# Side-chain swaps in a minibinder against GADD45 alpha

The target is growth arrest and DNA damage-inducible protein GADD45 alpha from Clupeocephala.

Target sequence: MCNMTFEENSGENSSDRMESVATALEEVLSSALPQGCITVGVYEAAKSLNADPDNVVLCLLATDEEEDVALQIHFTLIQAFCCENYINILRVSNMRRLAEILGGGVKPAADLDLHCILVTNPQSSFCKDPALSKVNRFCRDSRCLDQWVPVINLPDR

Starting binder sequence: PSEAELIRMLDEVIDQAFAVLYPFLREYYAIRAEAERRGLSGSPEERRAVEEAYAKYQDDLDRLMARILRLIEELKAARERRKAQ

Structure prediction before any mutation:
């Protein structure tokens, strides 16, 4: 049943589905930022996940470099928090686009602050967001395919 | 230990871990910037320099990360006991 939620009939390609999920992720971030529902930074994320994991609805691990030793240490920590608290977690690529979505104020080189982003929901009304629901469905479908930290590449705009 | 005590303990260990991690990160990114200036990104020379830098912090980081991961498991168990109420 997990695969059936994306209308896997003939004629639709995976590129169109990925672009749709990436657009939904952009919408989630753009909506959450002005509401104060974004936590940025690996340290800040670890503290938030420790204190109040039930407030976290989505976690992003962002890097354009796959074998960064320093990031592996950070990602192991964050993944443990998310796994133990049943929080959907994604890998995101295209750091430039991510910085643009988040207001462009945090894209200095070697900046660890963009490597982890939490989307929080201090009130339960956010759970009805169609864009967030689409991202969450993607995460669930990915786990059915044994992809526990799926990757979304943010399109250039 | 209570859920509140576990949160406080984990908060302290997170701070200790980042106090070790940040000096390593400064050194690591300095090595990468130097390698980039010399056209040596991805070279065995860069890799060796990174390994030497990491070795300075590795024992402390490994110990602190192991404590963090264990405390996360204990905290999950404490929260599940509370939810079962």
């Amino acid at each position: 049943m997990c695969n059936m939620t994306f209308e896997e009939n003939s004629g639709e390609n995976s590129s169109d589905r990925m672009e749709s999920v990436a657009t939904a992720l952009e919408e989630v971030l753009s909506s959450a930022l002005p509401q104060g529902c974004i936590t940025v930074g690996v340290y800040e994320a670890a503290k938030s996940l420790n204190a109040d994991p039930d407030n976290v609805v989505l976690c992003l691990l962002a890097t354009d470099e796959e074998e960064d030793v320093a990031l592996q240490i950070h990602f192991t920590l964050i993944q443990a928090f998310c796994c133990e608290n049943y929080i959907n977690i994604l890998r995101v690529s295209n750091m430039r686009r991510l910085a643009e979505i988040l207001g462009g104020g945090v894209k200095p080189a070697a900046d660890l602050d963009l490597h982890c982003i939490l989307v929080t929901n201090p009130q339960s009304s956010f759970c009805k967001d169609p864009a967030l629901s689409k991202v969450n469905r993607f995460c669930r479908d990915s786990r059915c395919l044994d992809q526990w930290v799926p990757v979304i590449n943010l399109p250039d705009r | 230990p209570s859920e509140a005590e576990l949160i406080r303990m984990l908060d302290e260990v997170i701070d200790q871990a980042f106090a070790v991690l940040y000096p390593f990160l400064r050194e690591y990114y300095a090595i990468r910037a130097e390698a980039e200036r010399r056209g040596l990104s991805g070279s065995p020379e860069e890799r060796r320099a990174v390994e030497e830098a990491y070795a300075k912090y590795q024992d402390d980081l490994d110990r602190l990360m192991a404590r963090i991961l264990r405390l996360i498991e204990e905290l999950k168990a404490a929260r599940e006991r509370r939810k079962a109420q």

Every structure and every effect on binding described here is predicted by computation, not measured.

Step 1. The swap Arg79Met, in the binder's second helix, is predicted to bind far worse than the starting design. Arg79 hydrogen-bonds to the backbone of target Asn50 and rests against target Pro53, whereas the methionine variant cannot be placed on the target with confidence. Methionine is long and flexible, but its side chain donates no hydrogen bond, which suggests that arginine's polar tip helps anchor the binder. The starting design remains the incumbent, the best design so far.

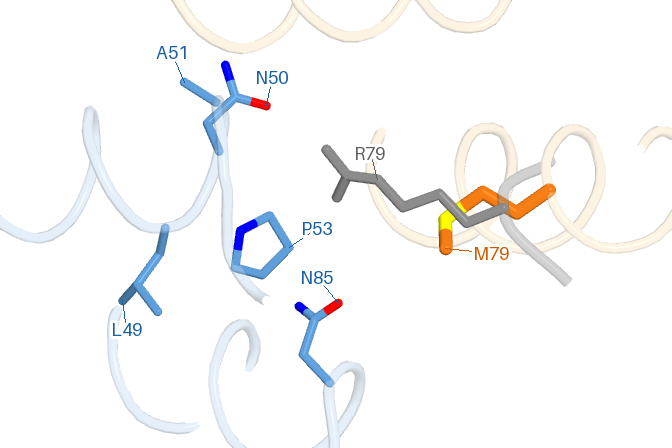
Arg79Met near target Asn50, Ala51 and Pro53, with the variant laid onto the earlier design's pose, the old side chain in gray, the new one in orange and target residues in blue. In every panel, a dashed line is a polar contact in that particular model; a bond that most other predictions lack is treated as absent in the text.

Step 2. Glu73Arg, also in the second helix, is predicted to improve binding. Binder Glu73 sits close to target Glu84, an unfavorable pairing of negative charges, and Arg73 forms a salt bridge with that same residue. Turning repulsion into attraction is the likely source of the gain. This variant becomes the incumbent.

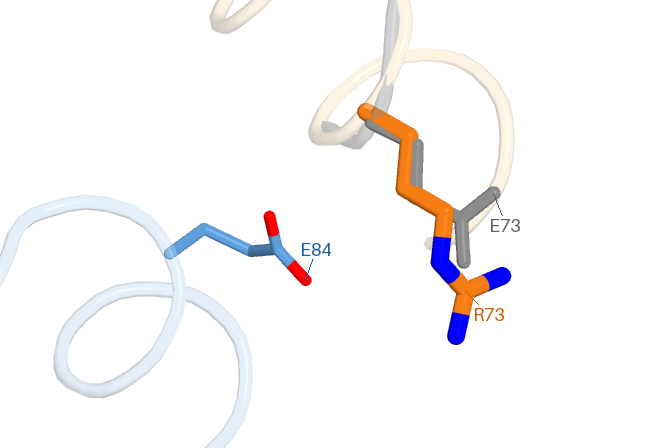
Glu73Arg beside target Glu84.

Step 3. Tyr29Ser in the first helix and Leu75Trp in the second together give a predicted loss. Tyr29 only grazes the target around Asp68 and Ala70, and serine makes no lasting contact. Leu75 just brushes target Asn50, while tryptophan packs against target Pro53, Phe81 and Asn85. Nearby, binder Arg79 gives up its bond to the Asn50 backbone and turns to target Asp54 and Asn85. The bulky ring may be displacing a useful anchor, although the effects of the swaps cannot be separated. Neither is kept.

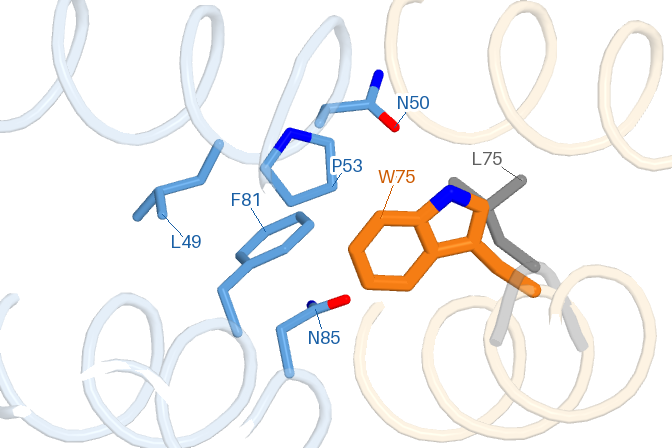
Leu75Trp among target Asn50, Pro53, Phe81 and Asn85.

Step 4. Arg32Asn, in the first helix, leaves predicted binding about the same. Arginine forms salt bridges with Glu65 and Asp68 in a target loop, and the shorter, neutral asparagine holds no steady contact. These bridges apparently add little, perhaps because water competes well for charged groups at the edge of an interface. The incumbent keeps Arg32.

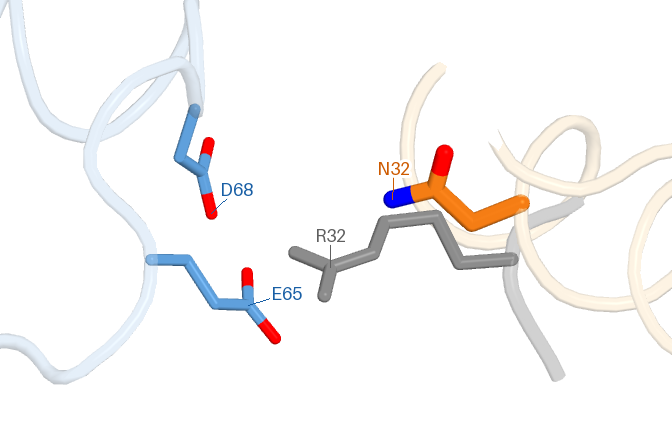
Arg32Asn with target Glu65 and Asp68.

Step 5. With Phe18Ile and Phe24Leu, both in the first helix, predicted binding is much weaker. Phe18 reaches target Val42, Tyr43, His74 and Leu77, of which isoleucine retains only Tyr43. Phe24 lies against target Ala70, whereas leucine merely skims target Ile73. New hydrogen bonds from binder Asp11 to target Lys47 and Asn50 do not compensate. Smaller aliphatic side chains probably leave unfilled the space that the rings cover, but this step cannot say which swap matters more. Both are dropped.

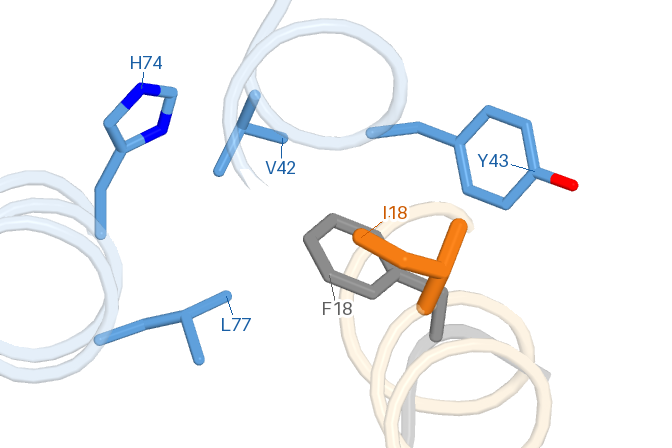
Phe18Ile among target Val42, Tyr43, His74 and Leu77.

Step 6. Pairing Asp11His in the first helix with Leu69Phe in the second brings a large predicted loss. In the incumbent, Asp11 makes a salt bridge with target Lys47, and Leu69 has only a glancing contact with target Ala80. The variant has no reliably modelled position, so its contacts are unknown. Removing the negative charge, crowding the interface with a ring, or both could be responsible. The incumbent stands.

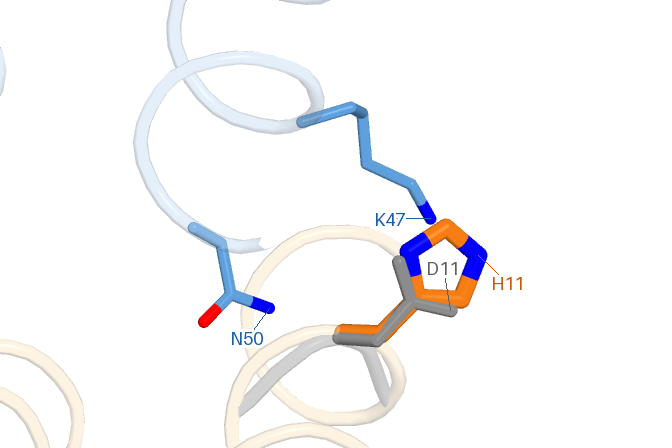
Asp11His near target Lys47 and Asn50, with the variant superimposed on the earlier design's pose.

Step 7. The variant carrying Leu21Ile in the first helix and Met65Phe in the second is predicted to bind better. Leu21 contacts target His74, and isoleucine adds target Ile73. Met65 contacts target Leu77, and phenylalanine extends across Ile73 and Thr76 as well. Binder Phe24 and Tyr28 also pick up target Val69, although some contacts disappear, including the salt bridge from binder Lys76 to target Glu84. Fuller hydrophobic coverage of this target helix plausibly explains the gain, with neither swap creditable alone. Both join Arg73 in the new incumbent.

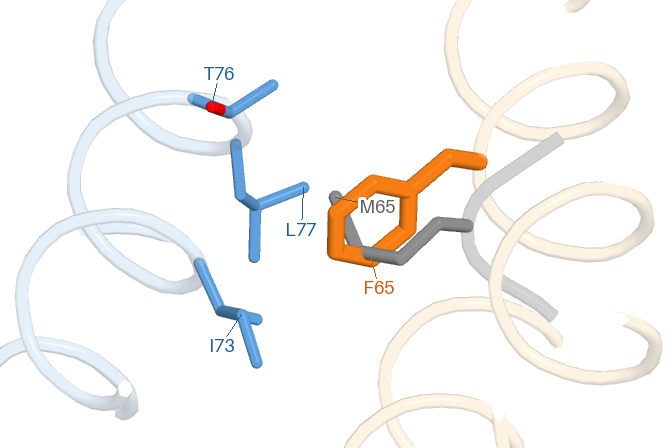
Met65Phe against target Ile73, Thr76 and Leu77.

Step 8. Ile7Ser, near the start of the first helix, makes no appreciable difference to predicted binding. The backbone hydrogen bond between this position and target Asn50 survives, and serine adds a further hydrogen bond to that residue. The added bond may do little more than replace one to water. The incumbent retains Ile7.

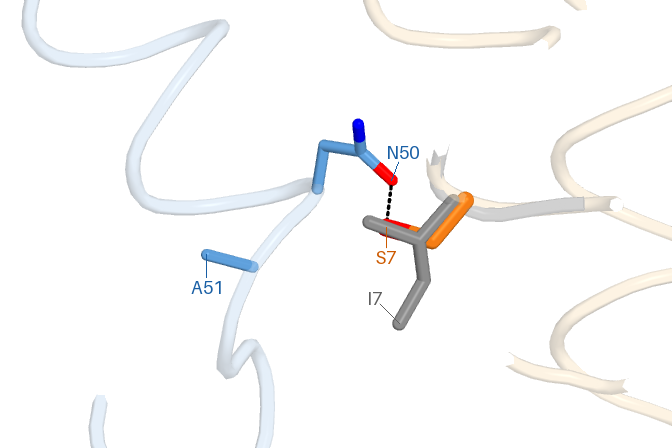
Ile7Ser beside target Asn50 and Ala51.

Step 9. Predicted binding is essentially unchanged by Met9Ala. Neither residue at this first-helix position makes sustained contact with the target, and alanine suits a helix well, so trimming the side chain probably disturbs little. The swap is not carried forward.

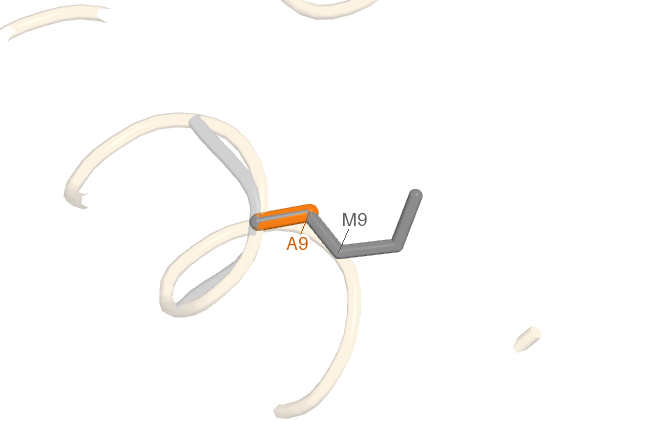
Met9Ala, with no target residue close enough to be drawn.

Step 10. Gln16Glu, also in the first helix, is predicted to be about neutral. Neither glutamine nor glutamate engages the target steadily, so the added negative charge seems to have no partner there to attract or repel. The incumbent is unchanged.

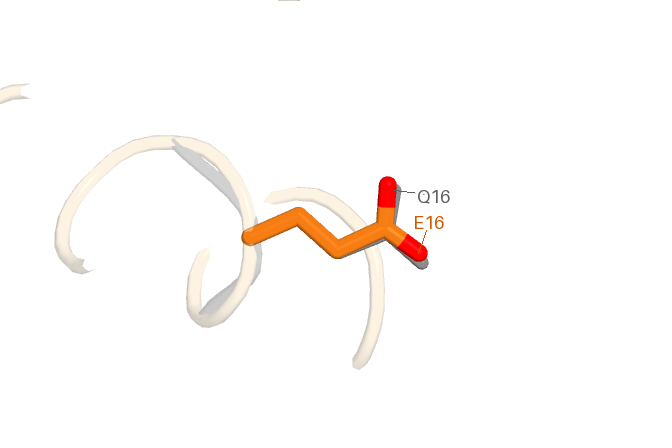
Gln16Glu, with no target residue near enough to appear.

Step 11. Arg79Trp is predicted to impair binding severely. In the incumbent, Arg79 hydrogen-bonds to the backbone of target Asn50 and Ala51 and lies against Pro53. Tryptophan instead contacts target Tyr86, and the binder adopts a different pose. Taken with step 1, this suggests that hydrophobic bulk cannot replace arginine's reach and its array of hydrogen-bond donors. Arg79 stays.

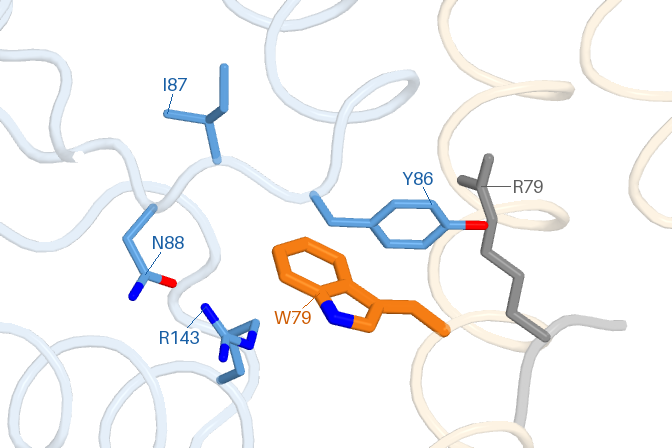
Arg79Trp near target Tyr86, Ile87, Asn88 and Arg143, with the old binder laid onto the new pose.

Step 12. Leu69Asn produces a large predicted loss. Leu69 now packs against target Glu84, while asparagine has no stable contact. Contacts also vanish elsewhere, between binder Tyr29, Arg32 and Ile68 and target Ala70, Asp68 and Phe81, respectively. The direct contact seems too modest to explain so large an effect. Asparagine is polar and a poor helix former, so it may unsettle the binder's own packing. The swap is discarded.

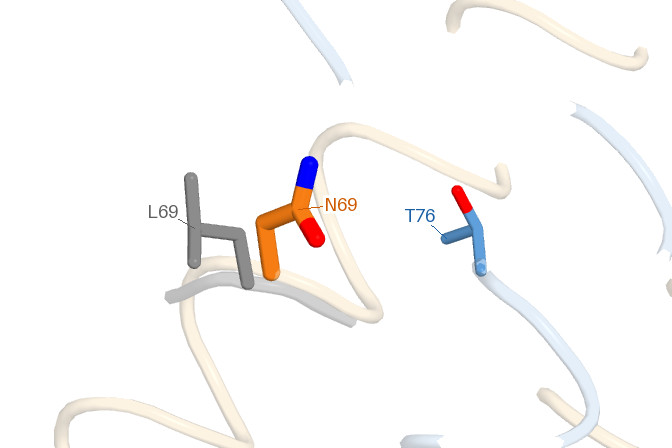
Leu69Asn near target Thr76, with the old binder laid onto the new pose.

Step 13. Phe18Val is predicted to bind far worse than the incumbent. Like isoleucine in step 5, valine keeps target Tyr43 but loses Val42, His74 and Leu77. Farther away, binder Tyr28 loses a hydrogen bond to the backbone of target Val69. Because this swap comes alone, it shows that shrinking position 18 can be enough for a large predicted loss. The ring probably spans a gap between target helices that short, branched side chains cannot. Phe18 is retained.

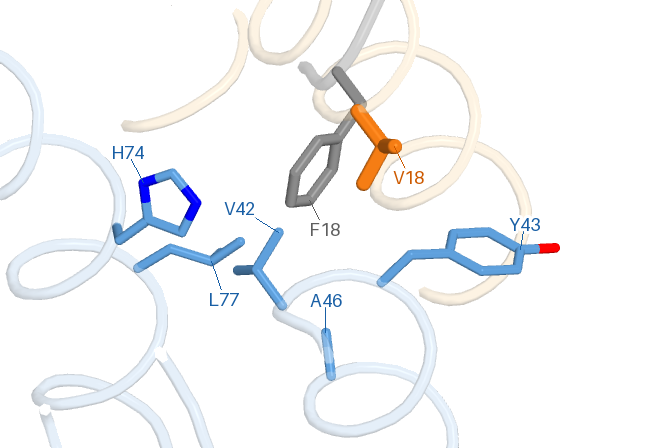
Phe18Val among target Val42, Tyr43, Ala46, His74 and Leu77.

Step 14. With Ile14Met and Pro23Lys, both in the first helix, predicted binding is weaker. Methionine keeps the contacts of Ile14 with target Ala46, Asn50 and Phe81 and adds Lys47, while position 23 has no steady contact before or after. Binder Asp11 stops packing against Lys47, and binder Tyr28 lets go of target Asp68. Methionine may fit less snugly, or replacing proline may reshape the helix and shift the residues beyond it. The step does not distinguish these possibilities, and neither swap is kept.

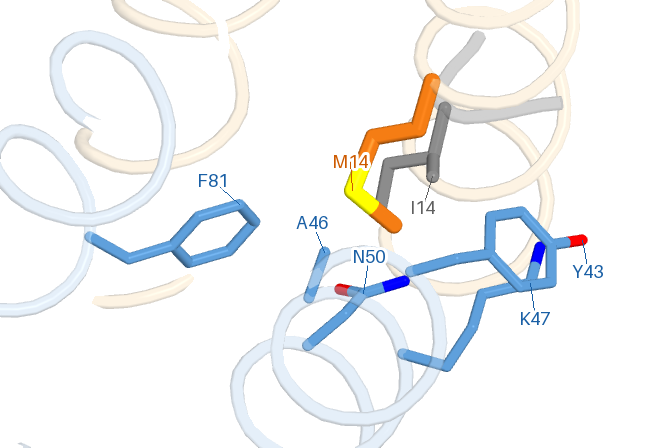
Ile14Met with target Ala46, Lys47, Asn50 and Phe81.

Step 15. Asp15Gln in the first helix and Arg79Lys in the second are together predicted to impair binding greatly. Asp15 hydrogen-bonds to target Tyr43 and forms a salt bridge with target Lys47, while Arg79 holds the target backbone at Asn50 and Ala51. No trustworthy pose emerges for the variant. Glutamine lacks aspartate's charge, and lysine keeps arginine's charge without its broad guanidinium group, so either swap could contribute. The incumbent stands.

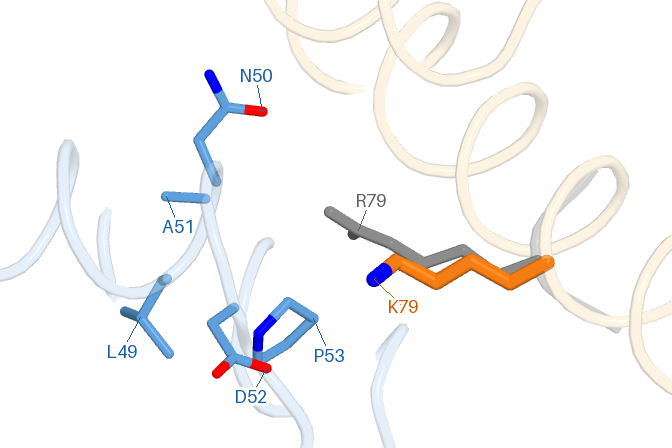
Arg79Lys near target Asn50, Ala51 and Pro53, with the variant laid onto the earlier design's pose.

Step 16. Leu25Glu, in the first helix, gives a predicted gain. Leucine and glutamate both pack against target Ala70. Binder Tyr29 gains packing with target Asp68 and binder Lys76 with target Asn85, while binder Tyr28 loses its hydrogen bond to Asp68 and binder Ile68 its contact with target Phe81. These exchanges offer no clear explanation for the gain. The variant becomes the incumbent.

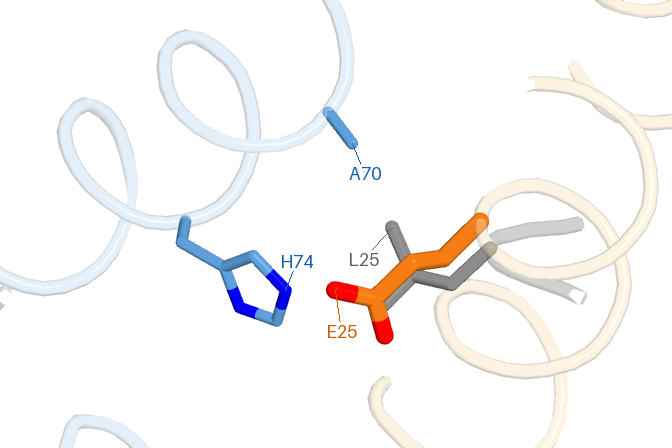
Leu25Glu beside target Ala70 and His74.

This last incumbent is the best design of the series. It carries Leu21Ile, Leu25Glu, Met65Phe and Glu73Arg and is predicted to bind far better than the starting design, with a confidently modelled interface.

Final binder sequence: PSEAELIRMLDEVIDQAFAVIYPFEREYYAIRAEAERRGLSGSPEERRAVEEAYAKYQDDLDRLFARILRLIRELKAARERRKAQ

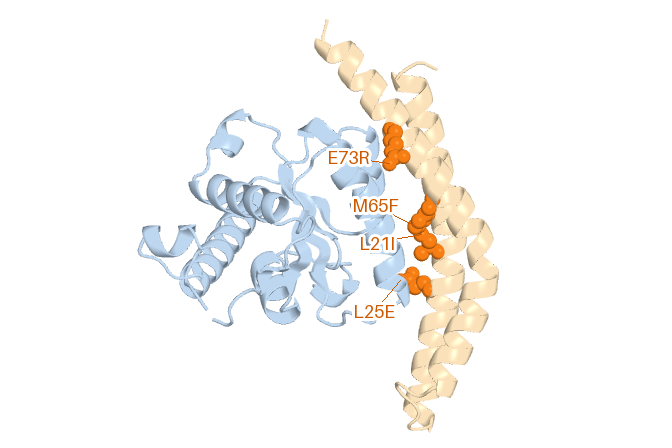
The whole final complex, with the target in pale blue, the binder in pale orange and the side chains that differ from the start as orange spheres.

For this target, the predictions favor a hydrophobic center flanked by well-placed polar groups. Binder position 18 calls for a side chain like phenylalanine, large enough to reach target Val42, Tyr43, His74 and Leu77. Binder Ile21 and Phe65 are favored as a pair over the target helix from Ile73 to Leu77, and leucine is preferred at position 69. Among polar residues, the predictions favor arginine at 79 to bond with the target backbone at Asn50 and Ala51, arginine at 73 opposite target Glu84, and, for unclear reasons, glutamate at 25. Binder Asp11 and Asp15 beside target Lys47, and Ile14 against target Phe81, also seem worth keeping, though that evidence comes only from paired swaps. Binder positions 7, 9, 16 and 32 tolerate the swaps tried. The predictions argue against shrinking Phe18, replacing Arg79, putting asparagine at 69 or an acid at 73 and, less certainly, adding bulk at 75 beside the arginine anchor.